The starting design is a 78-residue minibinder with four helices, and it does not settle into any reliable position on its target, a DUF427 domain-containing protein from Chloroflexota. All structures and binding effects here are computed, not measured, and may be mistaken.

Target sequence: MTLTIKEKQSETIIAEGEPNETVRVFEGNWYFAPDAVNMDKLHITERTYTCPYKGTCYWIDLETSDGKIHKNVGWVYRQPKKGYEFIKDQIAFYARNTGGTVAVNSDPTPSPLEPISGFIKRLLHI

Starting sequence: DFLRELIATMKASPNRRARRMGRALEEHADEYDDESVQNGAAQFVKDNGSKSDEEALRRLLHFLKNFFKPVFGDLPDD

This is the structural model for those sequences.
Amino acid sequence: MTLTIKEKQSETIIAEGEPNETVRVFEGNWYFAPDAVNMDKLHITERTYTCPYKGTCYWIDLETSDGKIHKNVGWVYRQPKKGYEFIKDQIAFYARNTGGTVAVNSDPTPSPLEPISGFIKRLLHI
Amino acid sequence: DFLRELIATMKASPNRRARRMGRALEEHADEYDDESVQNGAAQFVKDNGSKSDEEALRRLLHFLKNFFKPVFGDLPDD
């Protein structure tokens, strides 16, 4: 199973890895080891998002082959809070399509929806 | 289908934060494909299914905020 982030227009591979080796699925998003990421067209910005649990991350923008800038396609935590050290310096991307990126799983396995929906519904009715 | 059901459940929640998040997400529902949301939710359940209900709810609201964060406080690029 291979997880790949591509630039949408050119289909150039931005990041690629295998789970539990060079990419980690965490909170529904994909955290890549920096060595697995092509940073040539990525720009780590000074814009931030602060999570009360994980700490502060910096947004990453993508300049696509047509010269457009796609903001906030990914992010990086430089000093994650205690308990989240495993995401330090990993390059994270949405596990979905954005305006500038495409998220591809080579081997998608559908999960049964009924237990998932039931659990979430129960929690939301507490 | 899954995303629409999730939104409806959030909007009907006794939790005010969940209701507010559900209303906001509904306005941007077309920006998310249903399969990606299903996969994110499946991972959440796998990671939190053995926690107490109070802890799992707290983690759920945190998960939703991070999964959909362009909707809930950060400006999406598009």

Each variant changes the best binder so far, called the reference, and is compared with it.

After Ala41 to Thr in helix 3 and Leu75 to Pro in a loop, the binder is predicted to hold the target about as tightly as the reference does. Neither design docks convincingly, so there are no contacts to compare, and the reference stays.

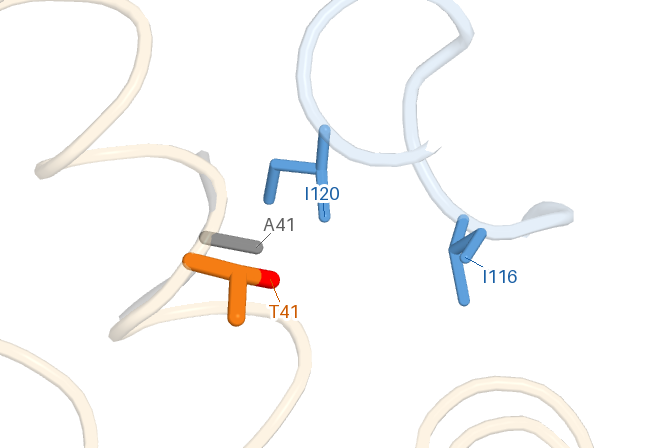
Ala41 to Thr near the target's Ile116 and Ile120, with the old side chain gray, the new one orange and target residues blue. Throughout, dashed lines are the polar contacts of just the one model drawn; the description keeps to bonds found in a majority of the models.

With Arg58 to Phe and Phe63 to Tyr, both in helix 4, the variant is expected to match the reference. Its placement is still uncertain, which tells us little about either position, and neither change is kept.

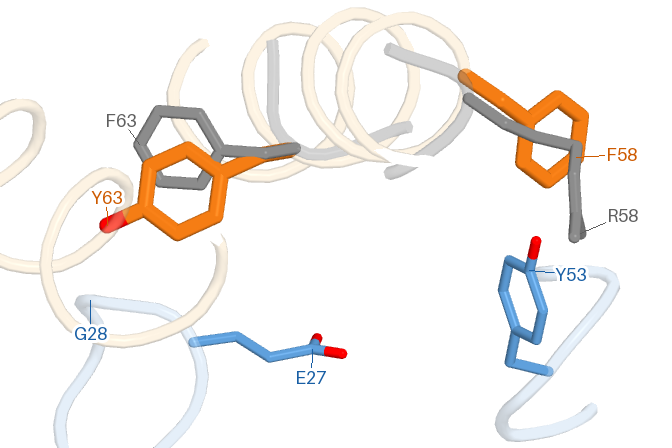
Arg58 to Phe and Phe63 to Tyr, with the target's Glu27, Gly28 and Tyr53.

Incorporating Phe67 to Ile and Pro70 to Asp, also in helix 4, boosts predicted affinity. A well-defined complex now appears. The binder's Ile67 rests against the target's Glu27 and makes a backbone hydrogen bond to its Asn29. The binder's Asp70 lies against the target's Tyr94, makes a backbone hydrogen bond to it, and forms a salt bridge with the target's Arg96. Removing a proline may also steady the helix, but the two changes share the credit. This variant becomes the reference.

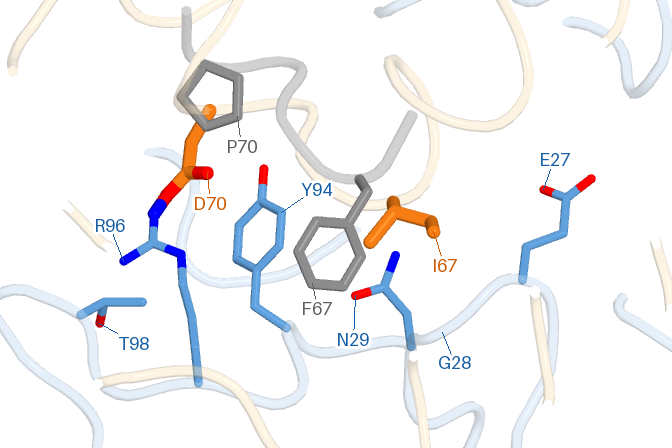
Phe67 to Ile and Pro70 to Asp, with the target's Glu27, Asn29, Tyr94 and Arg96.

The model says Lys65 to Asn with Ile67 to Val greatly weakens the interface. The binder's Lys65 lay against the target's Tyr49, and its Ile67 against the target's Glu27. With both shortened, perhaps beyond reach of these partners, the complex loses its definition. The reference stands.

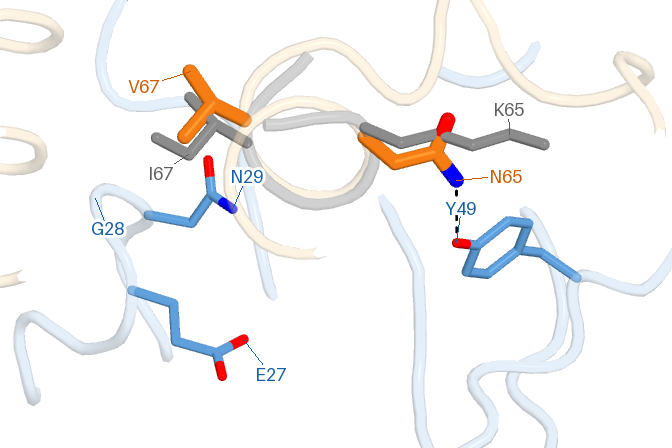
Lys65 to Asn and Ile67 to Val, with the target's Glu27, Asn29 and Tyr49.

After Glu5 to Asp in helix 1, the binder is predicted to hold on more loosely, so the change is dropped. Both side chains touch the target's Ile116, and the contacts do not explain the loss. Aspartate's shorter reach or lower preference for helices might.

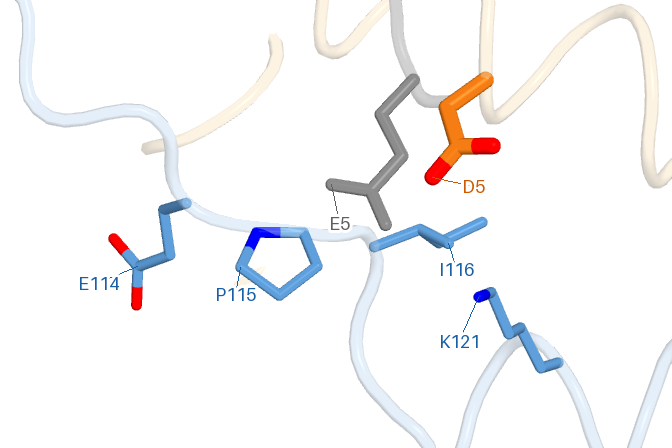
Glu5 to Asp, with the target's Ile116 and Lys121.

With Leu60 to Ala and Phe63 to Glu in helix 4, the reference is expected to remain much the better binder. The binder's Leu60 covered Ile120, Leu123 and Leu124 on the target's helix, and its Phe63 lay against the target's Glu27. The variant has no dependable placement. Removing hydrophobic bulk could explain that, as could putting one acid beside another.

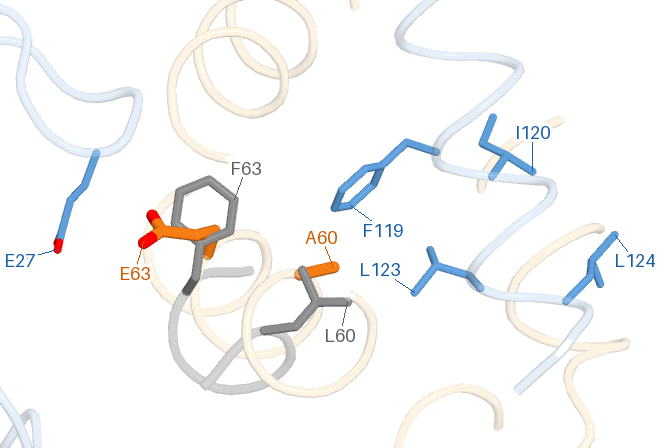
Leu60 to Ala and Phe63 to Glu, with the target's Glu27, Ile120, Leu123 and Leu124.

Incorporating Ala56 to Ser and Lys69 to Pro, again in helix 4, sharply reduces predicted affinity. The binder's Ala56 touched the target's Leu123. Its Lys69 lay among the target's aromatic Tyr49, Trp59, Trp75 and Tyr94, though close to the like charge of the target's Lys54. Aromatic rings suit lysine's long, positively tipped chain, whereas proline lacks that reach and can disrupt a helix. The docking becomes uncertain, and both changes are discarded.

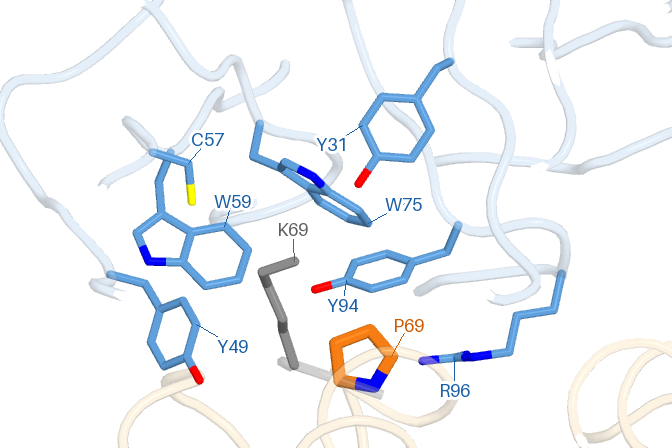
Lys69 to Pro, with the target's Tyr49, Trp59, Trp75 and Tyr94.

The model says Glu35 to Trp in helix 3 strengthens the interface. The glutamate only grazed the target's Met1, Asn105 and Thr109. The tryptophan settles against the target's Met1 and Val25, probably because its broad ring suits these nonpolar side chains. The binder's Asp33 also gains contact with the target's Asn105. This is the new reference.

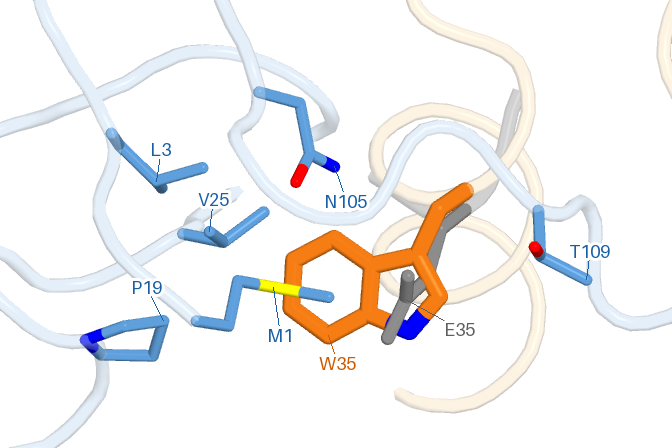
Glu35 to Trp, with the target's Met1, Val25, Asn105 and Thr109.

After Phe63 to Met, the predicted grip is about the same. Methionine lies against the target's Glu27 as phenylalanine did, suggesting that a ring is not essential here. The binder's Tyr32 loses a hydrogen bond to the target's Arg96 at no evident cost. The reference keeps Phe63.

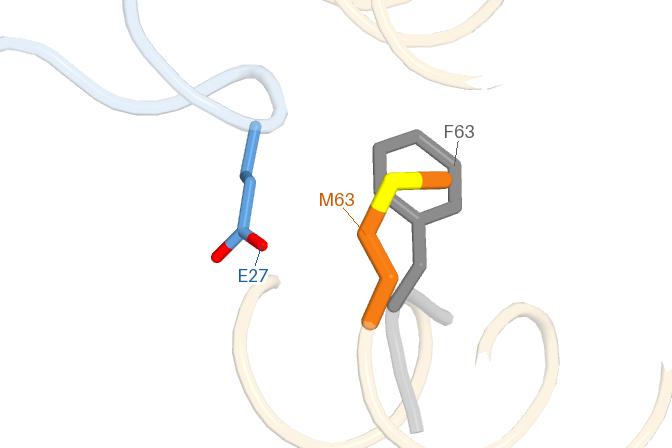
Phe63 to Met, with the target's Glu27.

With Thr9 to Glu in helix 1 and Ser36 to Glu in helix 3, the reference is expected to stay far ahead. The binder's Thr9 touched the target's Lys121 and Leu124, and Glu9 now makes a salt bridge to that lysine and a hydrogen bond to the target's His125. The binder's Glu36 keeps the serine's hydrogen bond to the target's Trp30, while pressing on that residue and the target's Ala95. Elsewhere, the binder's Glu31 and Tyr32 lose hydrogen bonds to the target's Asn97 and Arg96, respectively. The extra bulk at position 36 may be displacing this stretch.

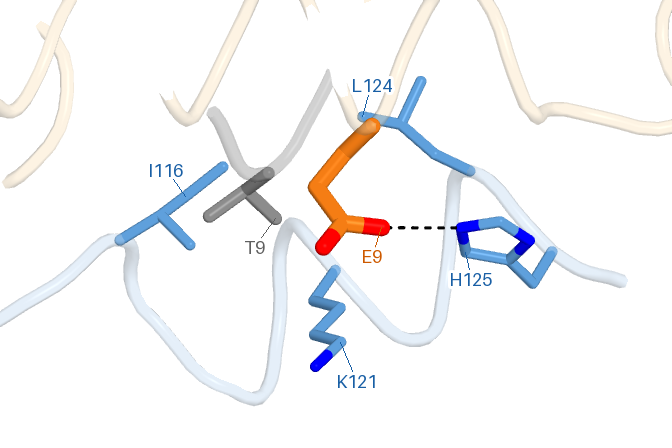
Thr9 to Glu, with the target's Ile116, Lys121, Leu124 and His125.

Incorporating Phe2 to Lys in helix 1 and Arg59 to Tyr in helix 4 greatly reduces predicted affinity, and neither is kept. The binder's Phe2 lay on the target's Ile116, whereas the lysine meets the target's Pro115. Both residues at binder position 59 touch the target's Tyr53. Losing the hydrophobic pairing is a plausible cause, though unproven.

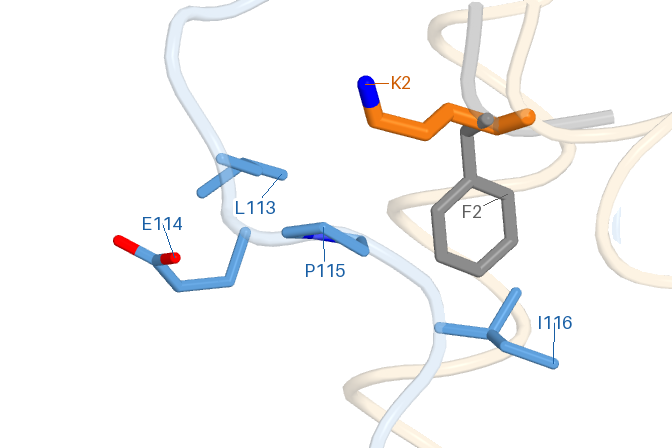
Phe2 to Lys, with the target's Pro115 and Ile116.

The model says Ser36 to Ala greatly weakens the interface, so serine stays. Alanine touches the target's Gly28 but cannot hydrogen bond to its Trp30, and the backbone bond between the binder's Glu31 and the target's Asn97 disappears again. Taken with the glutamate variant, this suggests a site that needs a side chain both small and able to hydrogen bond.

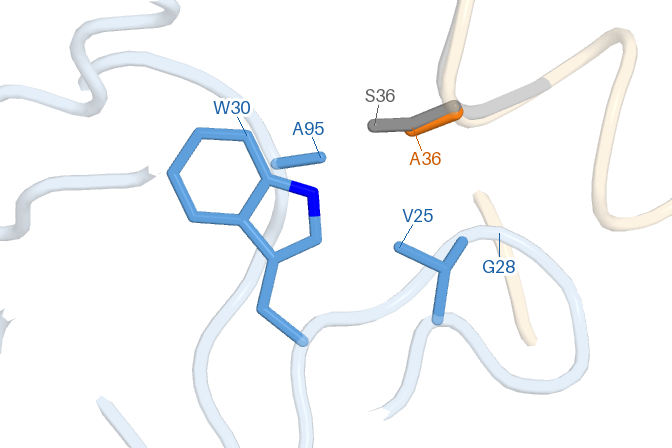
Ser36 to Ala, with the target's Gly28, Trp30 and Ala95.

After Asn66 to Glu in helix 4, the binder is predicted to hold on about as tightly as the reference, which stays. Glutamate preserves the backbone hydrogen bond to the target's Asn29 and the hydrogen bond to its Tyr49. It adds a salt bridge with the target's Lys54 but sits near the target's acidic Glu27, so attraction and repulsion may cancel.

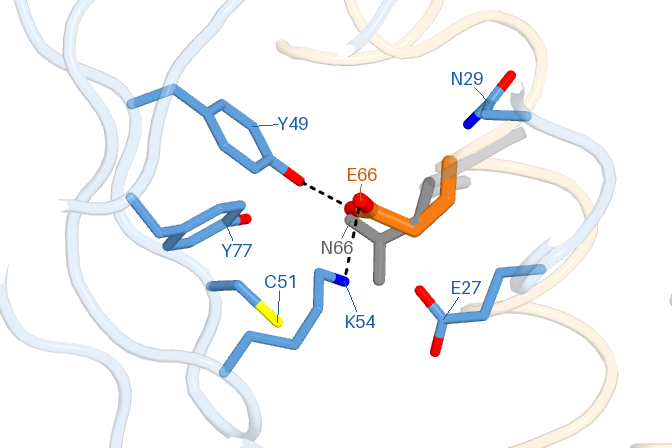
Asn66 to Glu, with the target's Glu27, Asn29, Tyr49 and Lys54.

With Ala12 to Asn in helix 1 and Ala41 to Lys, the reference is expected to remain far stronger. Binder position 12 loses its faint contact with the target's His125. Position 41, which only brushed the target's Ile120, now puts a charged residue against that hydrophobic side chain, possibly a poor match. The binder's Glu31, Tyr32 and Asp33 all lose contacts too.

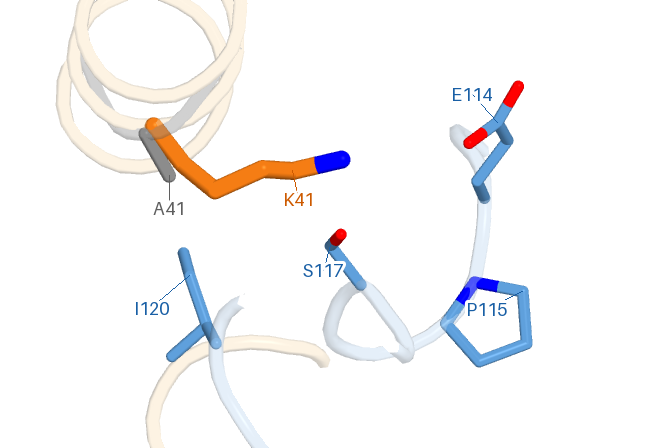
Ala41 to Lys, with the target's Pro115, Ser117 and Ile120.

Incorporating Thr9 to Glu and Gly73 to Ala boosts predicted affinity, and both enter the reference. The binder's Glu9 again trades the threonine's contact with the target's Leu124 for contacts with its Ile116 and His125. It also forms the salt bridge to the target's Lys121, which the binder's Glu5 gives up. Position 73 makes no lasting contact either way, but alanine may stabilize helix 4. Neither change is isolated, though the result points to Glu36 as the likelier problem in the earlier pairing.

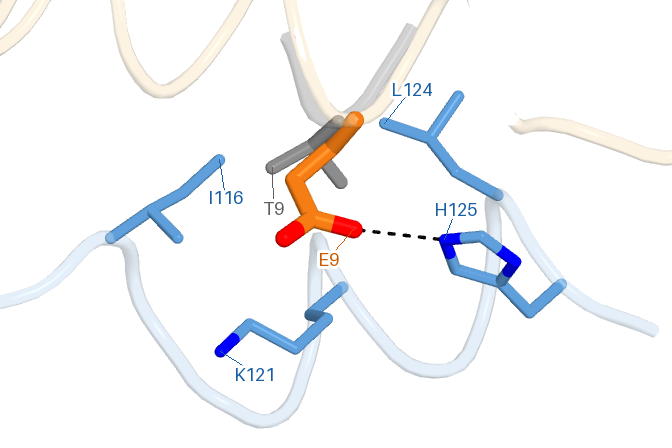
Thr9 to Glu, with the target's Ile116, Lys121, Leu124 and His125.

The model says Glu54 to Arg with Asn66 to Glu, both in helix 4, strengthens the interface, making this the reference. Binder position 54 has no lasting target contact before or after. The binder's Asn66 had only glancing contacts in the preceding design, while Glu66 bonds to the target's Asn29, Tyr49 and Lys54, still near its Glu27. Since Glu66 alone made no difference earlier, the gain may depend on Arg54 or on the altered background.

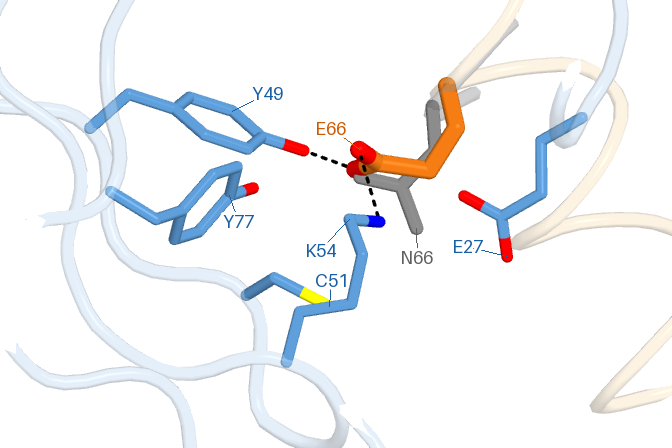
Asn66 to Glu, with the target's Glu27, Tyr49 and Lys54.

After Ala41 to Phe and Ser50 to Gly, the binder is predicted to hold on more loosely, and both are dropped. Phenylalanine makes fuller contact with the target's Ile120 than alanine did, and binder position 50, in a loop, stays clear of the target. The contacts do not explain the loss, though crowding or a floppier loop might.

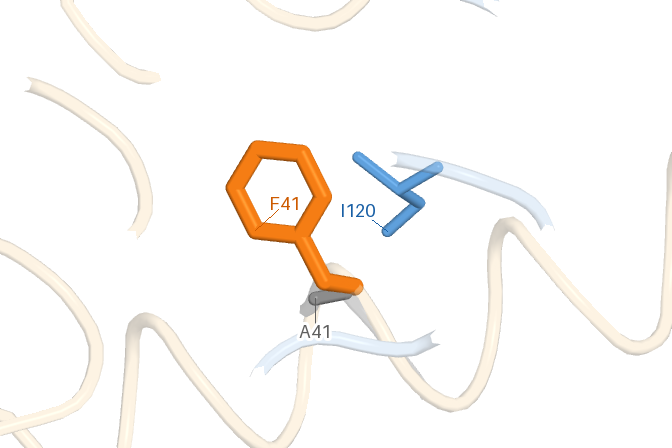
Ala41 to Phe, with the target's Ile120.

With Asp33 to Ser and Ser36 to Ala, the reference is expected to remain much the better binder. The binder's Asp33, in a loop, lay against the target's Trp30, Ala95 and Asn105, bonding backbone to backbone with the alanine and hydrogen bonding to the asparagine. Ser33 merely grazes the target's Arg96. The binder's Ala36 loses the bond to the target's Trp30, and its Glu31 lets go of the target's Arg96 and Asn97. Ala36 was already costly alone, so the share due to Ser33 is unknown.

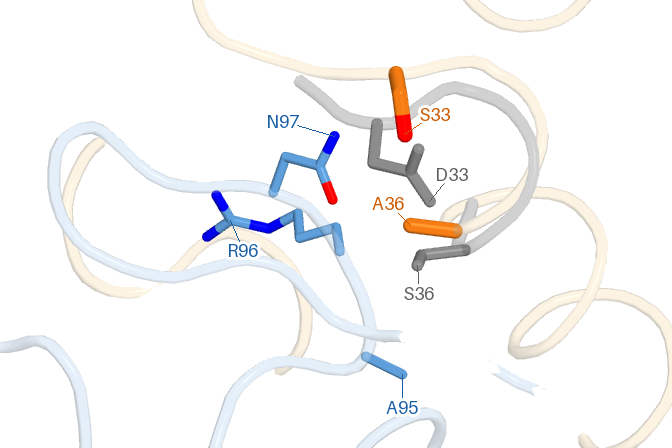
Asp33 to Ser and Ser36 to Ala, with the old binder laid onto the new pose and the target's Ala95, Arg96 and Asn97.

Incorporating Lys46 to Arg in helix 3 and Lys51 to Val in the following loop reduces predicted affinity, so the reference stands. Neither position makes lasting contact with the target, before or after. The binder's nearby Asp53 loses contact with the target's Ile126, hinting at an indirect effect.

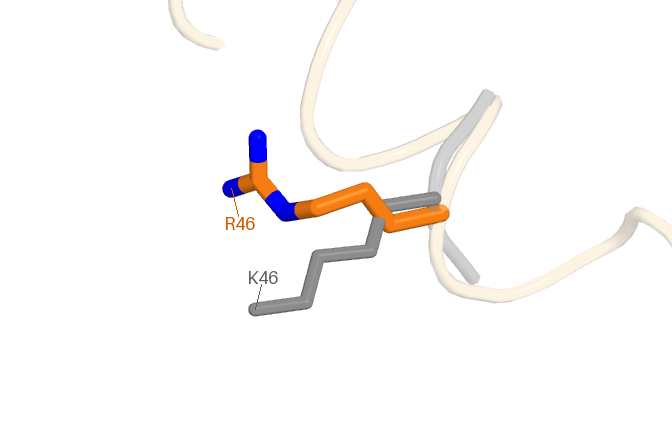
Lys46 to Arg, with no target residue close enough to be drawn.

The best design overall carries Thr9 to Glu, Glu35 to Trp, Glu54 to Arg, Asn66 to Glu, Phe67 to Ile, Pro70 to Asp and Gly73 to Ala. It is predicted to bind far better than the starting design, through a well-defined interface.

Final sequence: DFLRELIAEMKASPNRRARRMGRALEEHADEYDDWSVQNGAAQFVKDNGSKSDREALRRLLHFLKEIFKDVFADLPDD

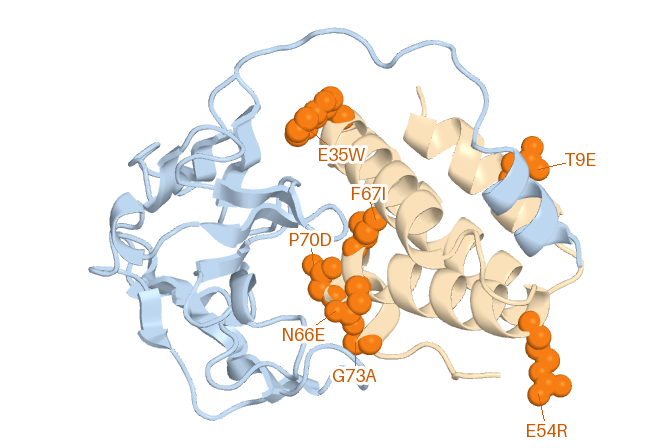
The final complex, with the target pale blue, the binder pale orange and side chains that differ from the start as orange spheres.

The predictions favor a binder that covers the target's hydrophobic surfaces with nonpolar side chains. The binder's Phe2 and Leu6 meet the target's Ile116, and its Phe44, Val45, Ala56 and Leu60 cover the target's helix from Phe119 to Leu124. A large aromatic at binder position 35 suits the target's Met1 and Val25. Beside the target's Glu27, the favored binder residues are Ile67 and either Phe or Met at 63.

They also favor well-placed polar groups. The binder's small Ser36 hydrogen bonds to the target's Trp30, while its Glu31 and Asp33 hold the target's loop from Ala95 to Asn97. Acids at binder positions 9, 66 and 70 pair with the target's Lys121, Lys54 and Arg96, respectively, although each entered alongside another change. The binder's Lys69 fits among the target's aromatic rings.

The predictions argue against removing the hydroxyl at binder position 36 or shortening Glu5. Less certainly, because the changes came in pairs, they disfavor bulk at 36 or 41, charge at 2 or 63, smaller side chains at 60, 65 or 67, and proline within helix 4.